User: The target is a Phage-Barnase-EndoU-ColicinE5/D-RelE like nuclease 2 domain-containing protein, and its site sets exposed aromatic rings among acidic side chains. How does a 75-residue minibinder cover such a surface when charged groups are costly to strip of water?

Target sequence: MDVVKSKNDVSIRLTEERWFHVTEEHSEMAGYYFEVLETVEEPDAIYEGKAGECIAIREIEDGKNIVVVYRELSKEDGFVITAFLTKRKKQFERRRKIWKQ

Starting binder: NIERLKFLLLRGFYRLARQKGLLTKERKKAFKKLYREKDSLSVEELIEIAKELFGGNYDEEYEEVIEAALAESQQ

In silico complex, binder last:
Amino acid sequence: MDVVKSKNDVSIRLTEERWFHVTEEHSEMAGYYFEVLETVEEPDAIYEGKAGECIAIREIEDGKNIVVVYRELSKEDGFVITAFLTKRKKQFERRRKIWKQ
Amino acid sequence: NIERLKFLLLRGFYRLARQKGLLTKERKKAFKKLYREKDSLSVEELIEIAKELFGGNYDEEYEEVIEAALAESQQ
Repeated sequence: MDVVKSKNDVSIRLTEERWFHVTEEHSEMAGYYFEVLETVEEPDAIYEGKAGECIAIREIEDGKNIVVVYRELSKEDGFVITAFLTKRKKQFERRRKIWKQ
Repeated sequence: NIERLKFLLLRGFYRLARQKGLLTKERKKAFKKLYREKDSLSVEELIEIAKELFGGNYDEEYEEVIEAALAESQQ
């Protein structure tokens, strides 16, 4: 299990079980384990999800963005829900931006 | 399971390198590429490349990573 700090200084867990679930749902993520960790730590932006989750986005190549959805359960604990790649980060710009670089 | 062993090895080496302050921007990039290419490498090749990326006199710590990954892969 890896743990990384969010921009709110919350410990966000990524378990092996959760990682394999992410790659089952989003097979394109199989090679991007460490990029998921970096996106939580050093996102380009964070948006609010409909159920209050955090949506962190980071560009990893021109036009290719990693999206990591995570939840802060408390000031001290959170976890990665899912992650995927997208070329269309504009879909998130309608949401409330809760952090920016 | 060889796929799981390769995952555990790379995760362990990355964690060790992070703990020791060895992760330059260039080493992170090379390590992420190694992770994406792991299925085309033997376990021995993967270990050798990972050690070369981080260098230094950490042979005991590298062996601890390898032993832990082997043990966990059997669970």

Model: Comparing related designs lets us weigh packing against charge. Every structure and every statement about binding here comes from computation, with no experiment behind it. Each design is compared with the parent sequence, the best one up to that point.

User: Binder Y14 rests on target F34, and binder Y35 on target G31, Y33 and F34. What do Y14K and Y35S do together?

Model: Predicted affinity falls, so the parent sequence stays. The model cannot place this design reliably. Losing aromatic packing is a plausible cause, though the two changes cannot be separated.

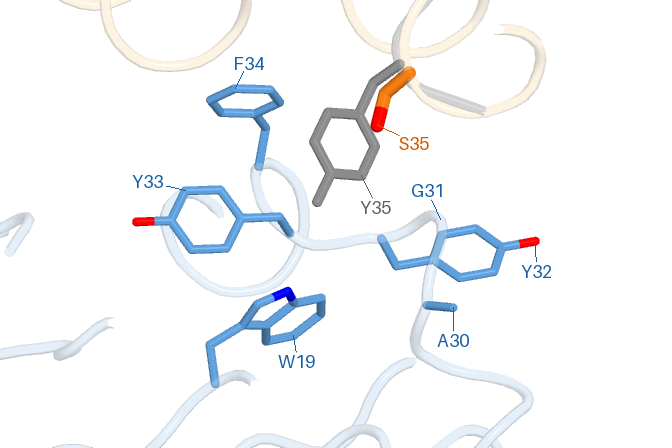
Y35S near target G31, Y33 and F34, with the old side chain gray, the new one orange and target residues blue. Throughout, dashed lines are the polar contacts of just the one model drawn; only those that persist from model to model count as bonds in the text.

User: What about Y14H alone, at that helix 1 contact with target F34?

Model: It ranks higher and becomes the parent sequence. H14 touches target G31 and F34 in a shifted pose, where binder R11 gains polar bonds to target D2 and Y33, while binder R15 and R18 each lose one. The smaller ring may let the helix settle differently.

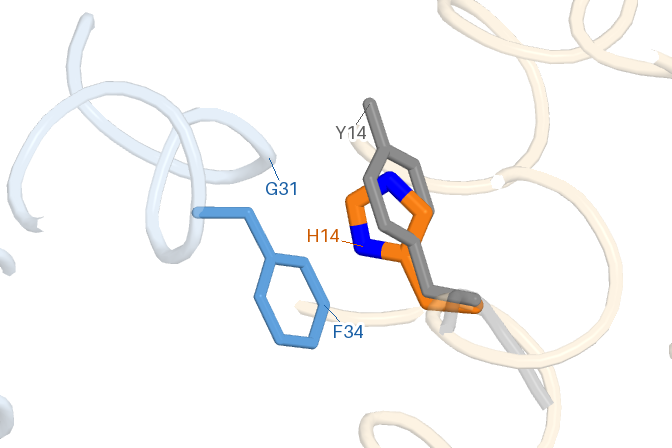
Y14H beside target G31 and F34.

User: Binder R11 now pairs with target D2, hydrogen-bonds to Y33 and lies against Y33 and F34. How does R11V fare?

Model: It is predicted to weaken binding and is dropped. No dependable pose emerges, perhaps because this arrangement relies on the arginine's polar bonds.

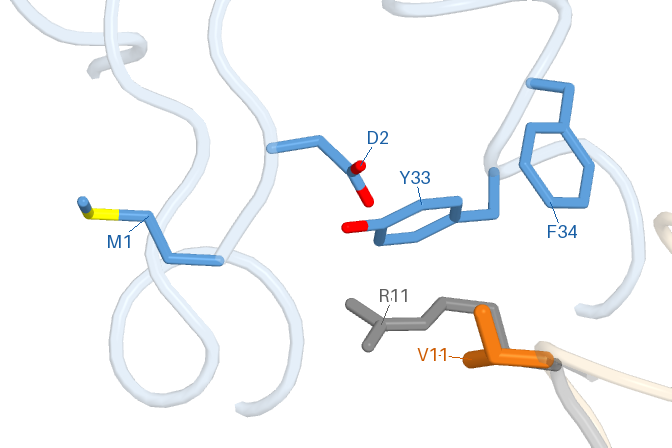
R11V near target D2, Y33 and F34.

User: Binder F7, in helix 1, nestles against target E16, W19 and Y33. What happens with F7Y?

Model: Predicted affinity falls sharply, so F7 stays. The pose is uncertain, but the added hydroxyl may lack room or a hydrogen-bond partner.

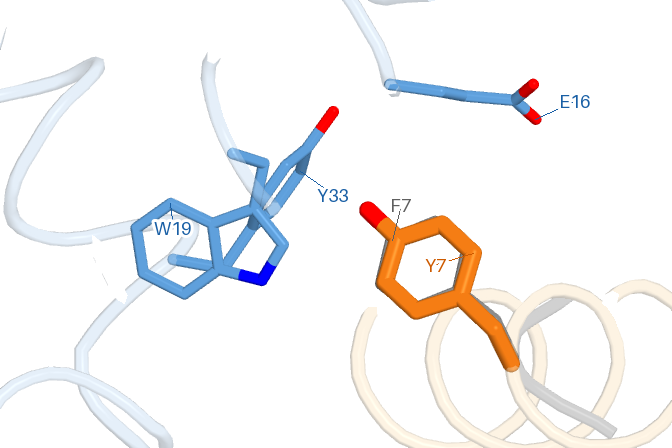
F7Y among target E16, W19 and Y33.

User: And F7W there, together with K32W, where the helix 2 lysine touches target A30?

Model: The design ranks lower and is set aside. In a shifted pose, W32 lies on target F34, E35 and E38, but W7 keeps only target Y33. Position 7 may suit nothing larger than phenylalanine, although either change could be responsible.

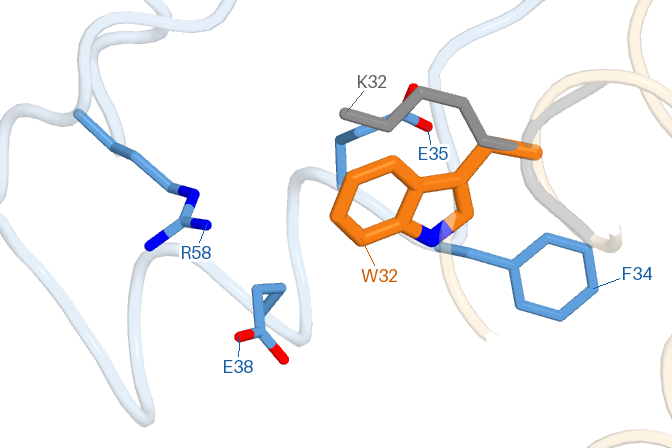
K32W with target F34, E35, E38 and R58.

User: Binder I49 and L53, in helix 3, make no lasting contact with the target. What follows from I49K and L53I?

Model: Predicted affinity rises greatly, and both are kept. Neither new residue engages the target, yet the pose moves: binder F31 meets target F34, binder R18 pairs with target E41, and binder R11 loses its polar bonds. An indirect effect on helix packing is possible, but the contacts do not explain the gain.

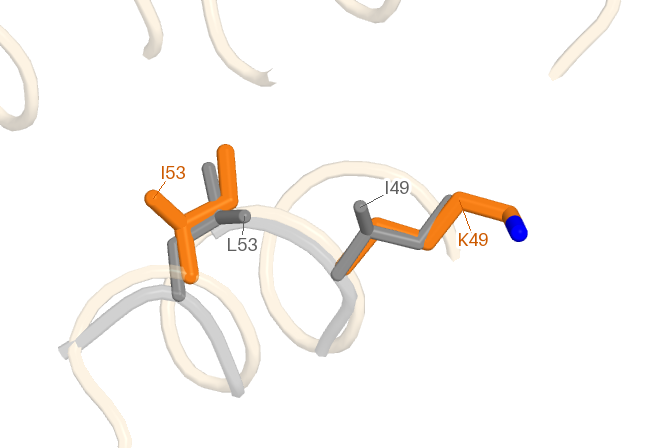
I49K and L53I, with no target residue near enough to draw.

User: Binder H14 still leans on target F34. How about H14V?

Model: This design is far less likely to bind, by the model, and H14 stays. Its placement is unresolved; a short, branched side chain probably cannot replace the ring contact.

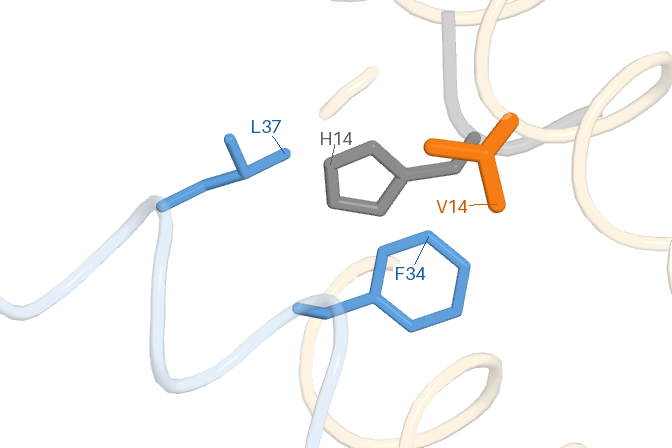
H14V near target F34 and L37.

User: Binder R11 now simply rests against target D2 and Y33. What does R11V do in this parent sequence?

Model: It is predicted to strengthen binding and is carried forward. V11 touches target Y33, and binder K32 gains contact with target F34. With the arginine's polar bonds already gone, a compact nonpolar group may serve better, which would explain why the same change ranks differently in two backgrounds.

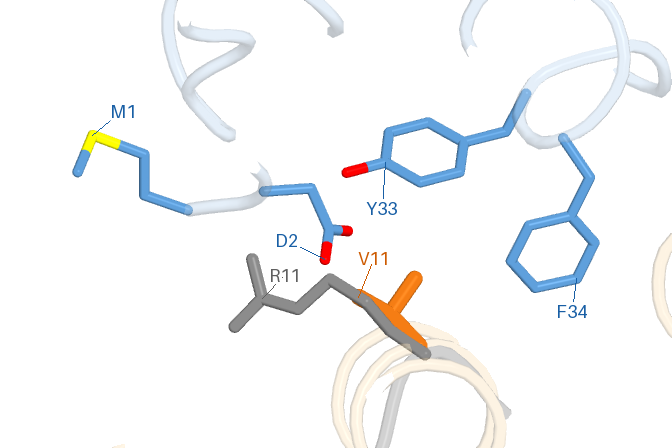
R11V alongside target M1, D2, Y33 and F34.

User: Suppose H14Q replaces the ring on target F34, while A71E alters a helix 4 position with no stable target contact?

Model: The pair ranks far lower, and neither is kept. The binder shifts, Q14 only grazes target A30 and G31, and binder L10 and F31 lose target F34. This fits a role for the histidine ring, though A71E may contribute.

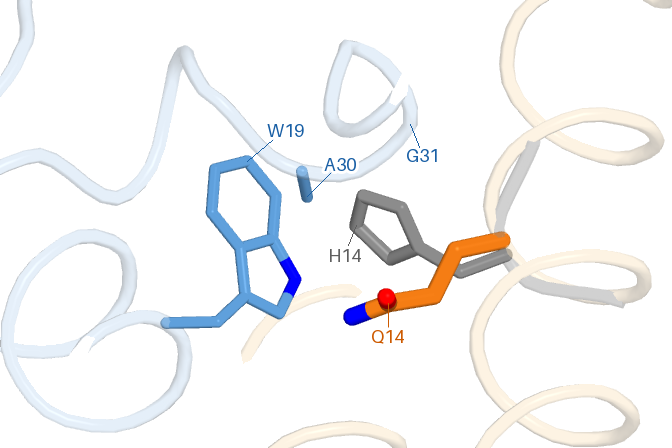
H14Q with target W19, A30 and G31.

User: Binder Y35, in helix 2, hydrogen-bonds to target W19 and covers G31, Y33 and F34. What about Y35Q?

Model: It is predicted to diminish binding and is dropped. Q35 still touches those three and hydrogen-bonds to the target backbone at A30 and Y33, but these bonds apparently do not repay the loss of a broad nonpolar face.

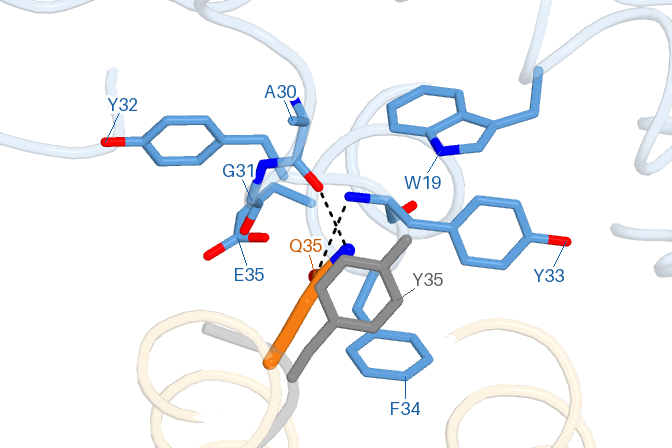
Y35Q beside target W19 and the stretch from A30 to E35.

User: Binder R36 forms a salt bridge with target E35 and a hydrogen bond to the G31 backbone. How does R36V compare?

Model: Predicted affinity falls steeply, so R36 remains. V36 holds no lasting contact, and the pose shifts. The arginine's reach and charge likely anchor helix 2.

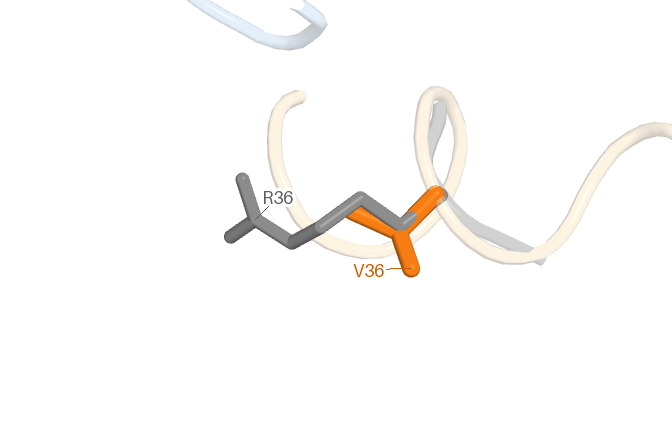
R36V, with no target residue close enough to show.

User: Binder V11 sits on target Y33. What comes of V11H?

Model: It ranks much lower, and valine stays. H11 keeps that contact and hydrogen-bonds to target D2, but binder F7 loses target Y33. The ring may disturb neighbouring packing that is worth more than the new bond.

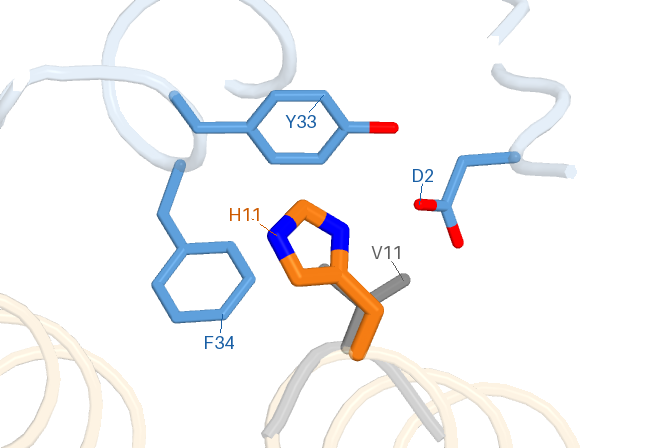
V11H near target D2, Y33 and F34.

User: Binder L10 touches target F34, and binder Y35 still bonds to target W19 while covering the nearby loop. What about L10V with Y35F?

Model: Together they are predicted to boost binding, and both enter the parent sequence. V10 retains target F34, while F35 contacts target W19, G31, Y33 and F34. The hydroxyl seems dispensable, though neither change can take sole credit.

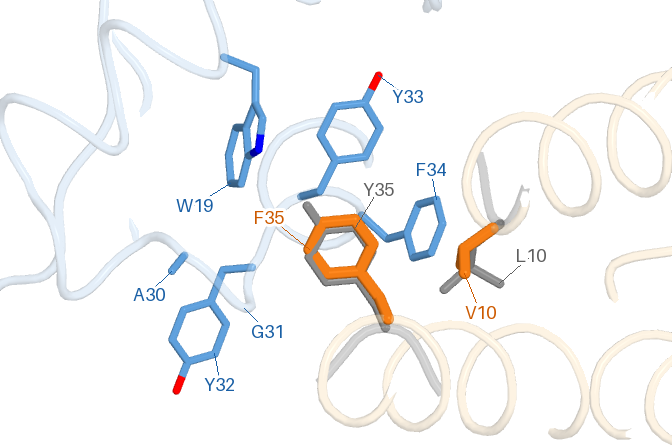
Y35F and L10V with target W19, G31, Y33 and F34.

User: Binder V11 touches target Y33 and F34, and binder H14 also meets F34. How do V11F and H14M fare?

Model: Binding is much less likely, by the model, and both are discarded. There is no trustworthy pose to inspect, but crowding at 11 or losing the ring at 14 could be responsible.

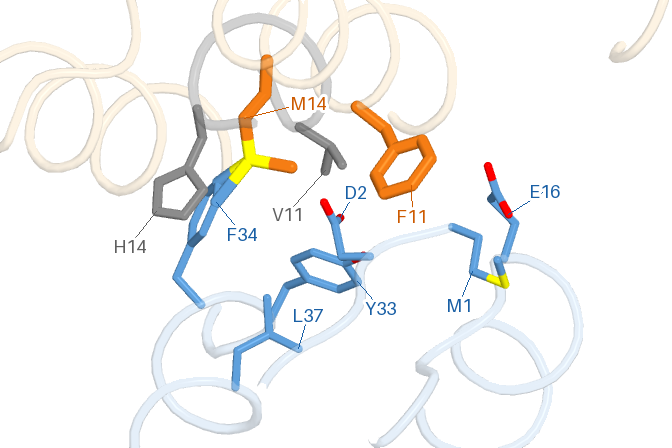
V11F and H14M near target D2, Y33, F34 and L37.

User: Binder R18, in helix 1, now forms a salt bridge with target D2. What does R18E do?

Model: Predicted affinity falls, so R18 is retained. E18 finds no regular partner, presumably because a carboxylate cannot pair with the acidic aspartate.

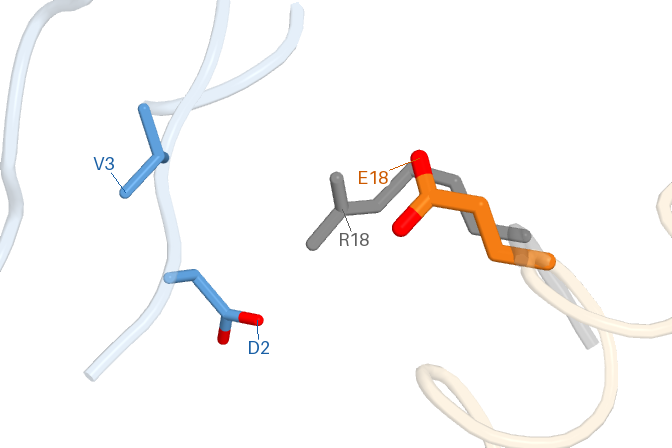
R18E beside target D2 and V3.

User: Binder R4, early in helix 1, lies against target E16 and pairs with its charge. And R4Y?

Model: It ranks about the same, leaving the parent sequence unchanged. Y4 rests on target F20 instead, so ring packing may offset the lost salt bridge.

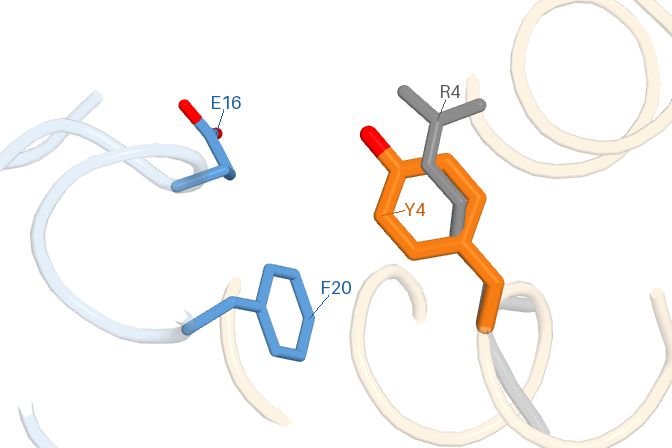
R4Y with target E16 and F20.

User: Binder L8 brushes target E16, while binder R36 engages target G31, Y32 and E35. What happens with L8E and R36Y?

Model: They are predicted to weaken binding greatly and are not kept. E8 puts negative charge near target E16, and Y36 touches only target G31, without the arginine's polar bonds. Repulsion and lost attraction may both contribute.

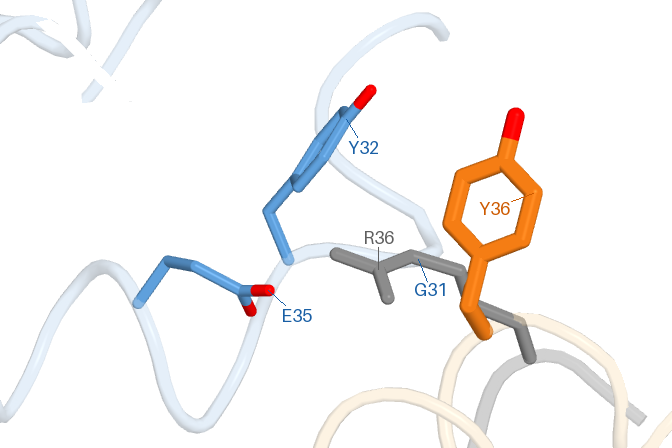
R36Y near target G31, Y32 and E35.

User: How about R18I and F35H, replacing the arginine paired with target D2 and the ring on target W19, G31, Y33 and F34?

Model: The design ranks far lower, so the parent sequence holds. I18 has no stable contact, H35 bonds to the backbone of target A30 but loses W19, and binder F31 leaves target F34. The missing charge and the more polar ring are both plausible costs.

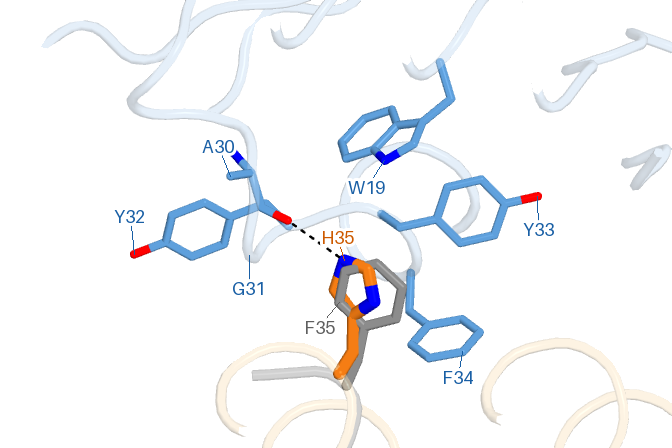
F35H among target W19, A30, G31, Y33 and F34.

User: Binder L8 only skims target E16, and binder V11 meets target Y33 and F34. What do L8A and V11L give?

Model: Predicted affinity falls, and neither is adopted. A8 loses its faint contact, while L11 keeps valine's partners. The contacts offer little explanation, though leucine may fit less neatly.

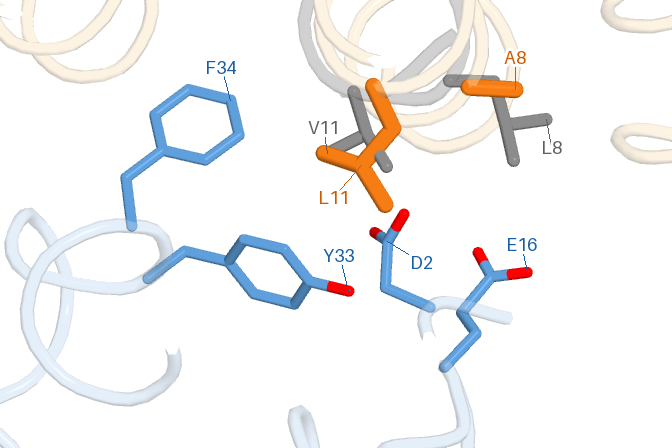
V11L and L8A with target D2, E16, Y33 and F34.

User: Which design ranks highest overall?

Model: The one carrying L10V, R11V, Y14H, Y35F, I49K and L53I. It ranks far above the start, and its interface is predicted with confidence.

Final binder: NIERLKFLLVVGFHRLARQKGLLTKERKKAFKKLFREKDSLSVEELIEKAKEIFGGNYDEEYEEVIEAALAESQQ

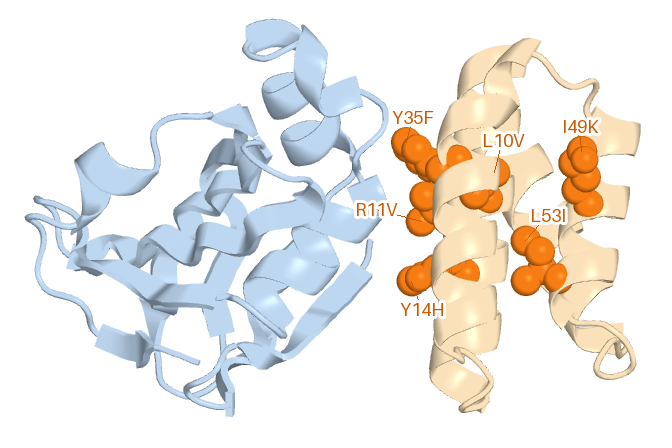
The whole final complex, with the target pale blue, the binder pale orange and side chains that differ from the start as orange spheres.

User: What does this target want from a binder?

Model: The predictions favor a closely fitted, mostly nonpolar centre, presented by helices 1 and 2 to target W19, Y33 and F34. On the binder, that means phenylalanine at 7 and 35, compact valine at 11 in the final pose, and histidine at 14, which joins V10 and F31 around target F34.

Around that centre, they favor long, positive side chains facing the acids: binder R36 to target E35, R15 and R18 to target D2, and K32 to target E38. Binder position 4 accepts arginine or tyrosine. Away from the interface, binder K49 and I53 are favored as a pair.

The predictions argue against enlarging binder F7 or V11, giving up the ring at 14, putting polar side chains at 35, or removing the positive charge at 18 or 36. An acid facing target E16 is also suspect, and a new hydrogen bond appears to be a poor trade when it costs aromatic packing.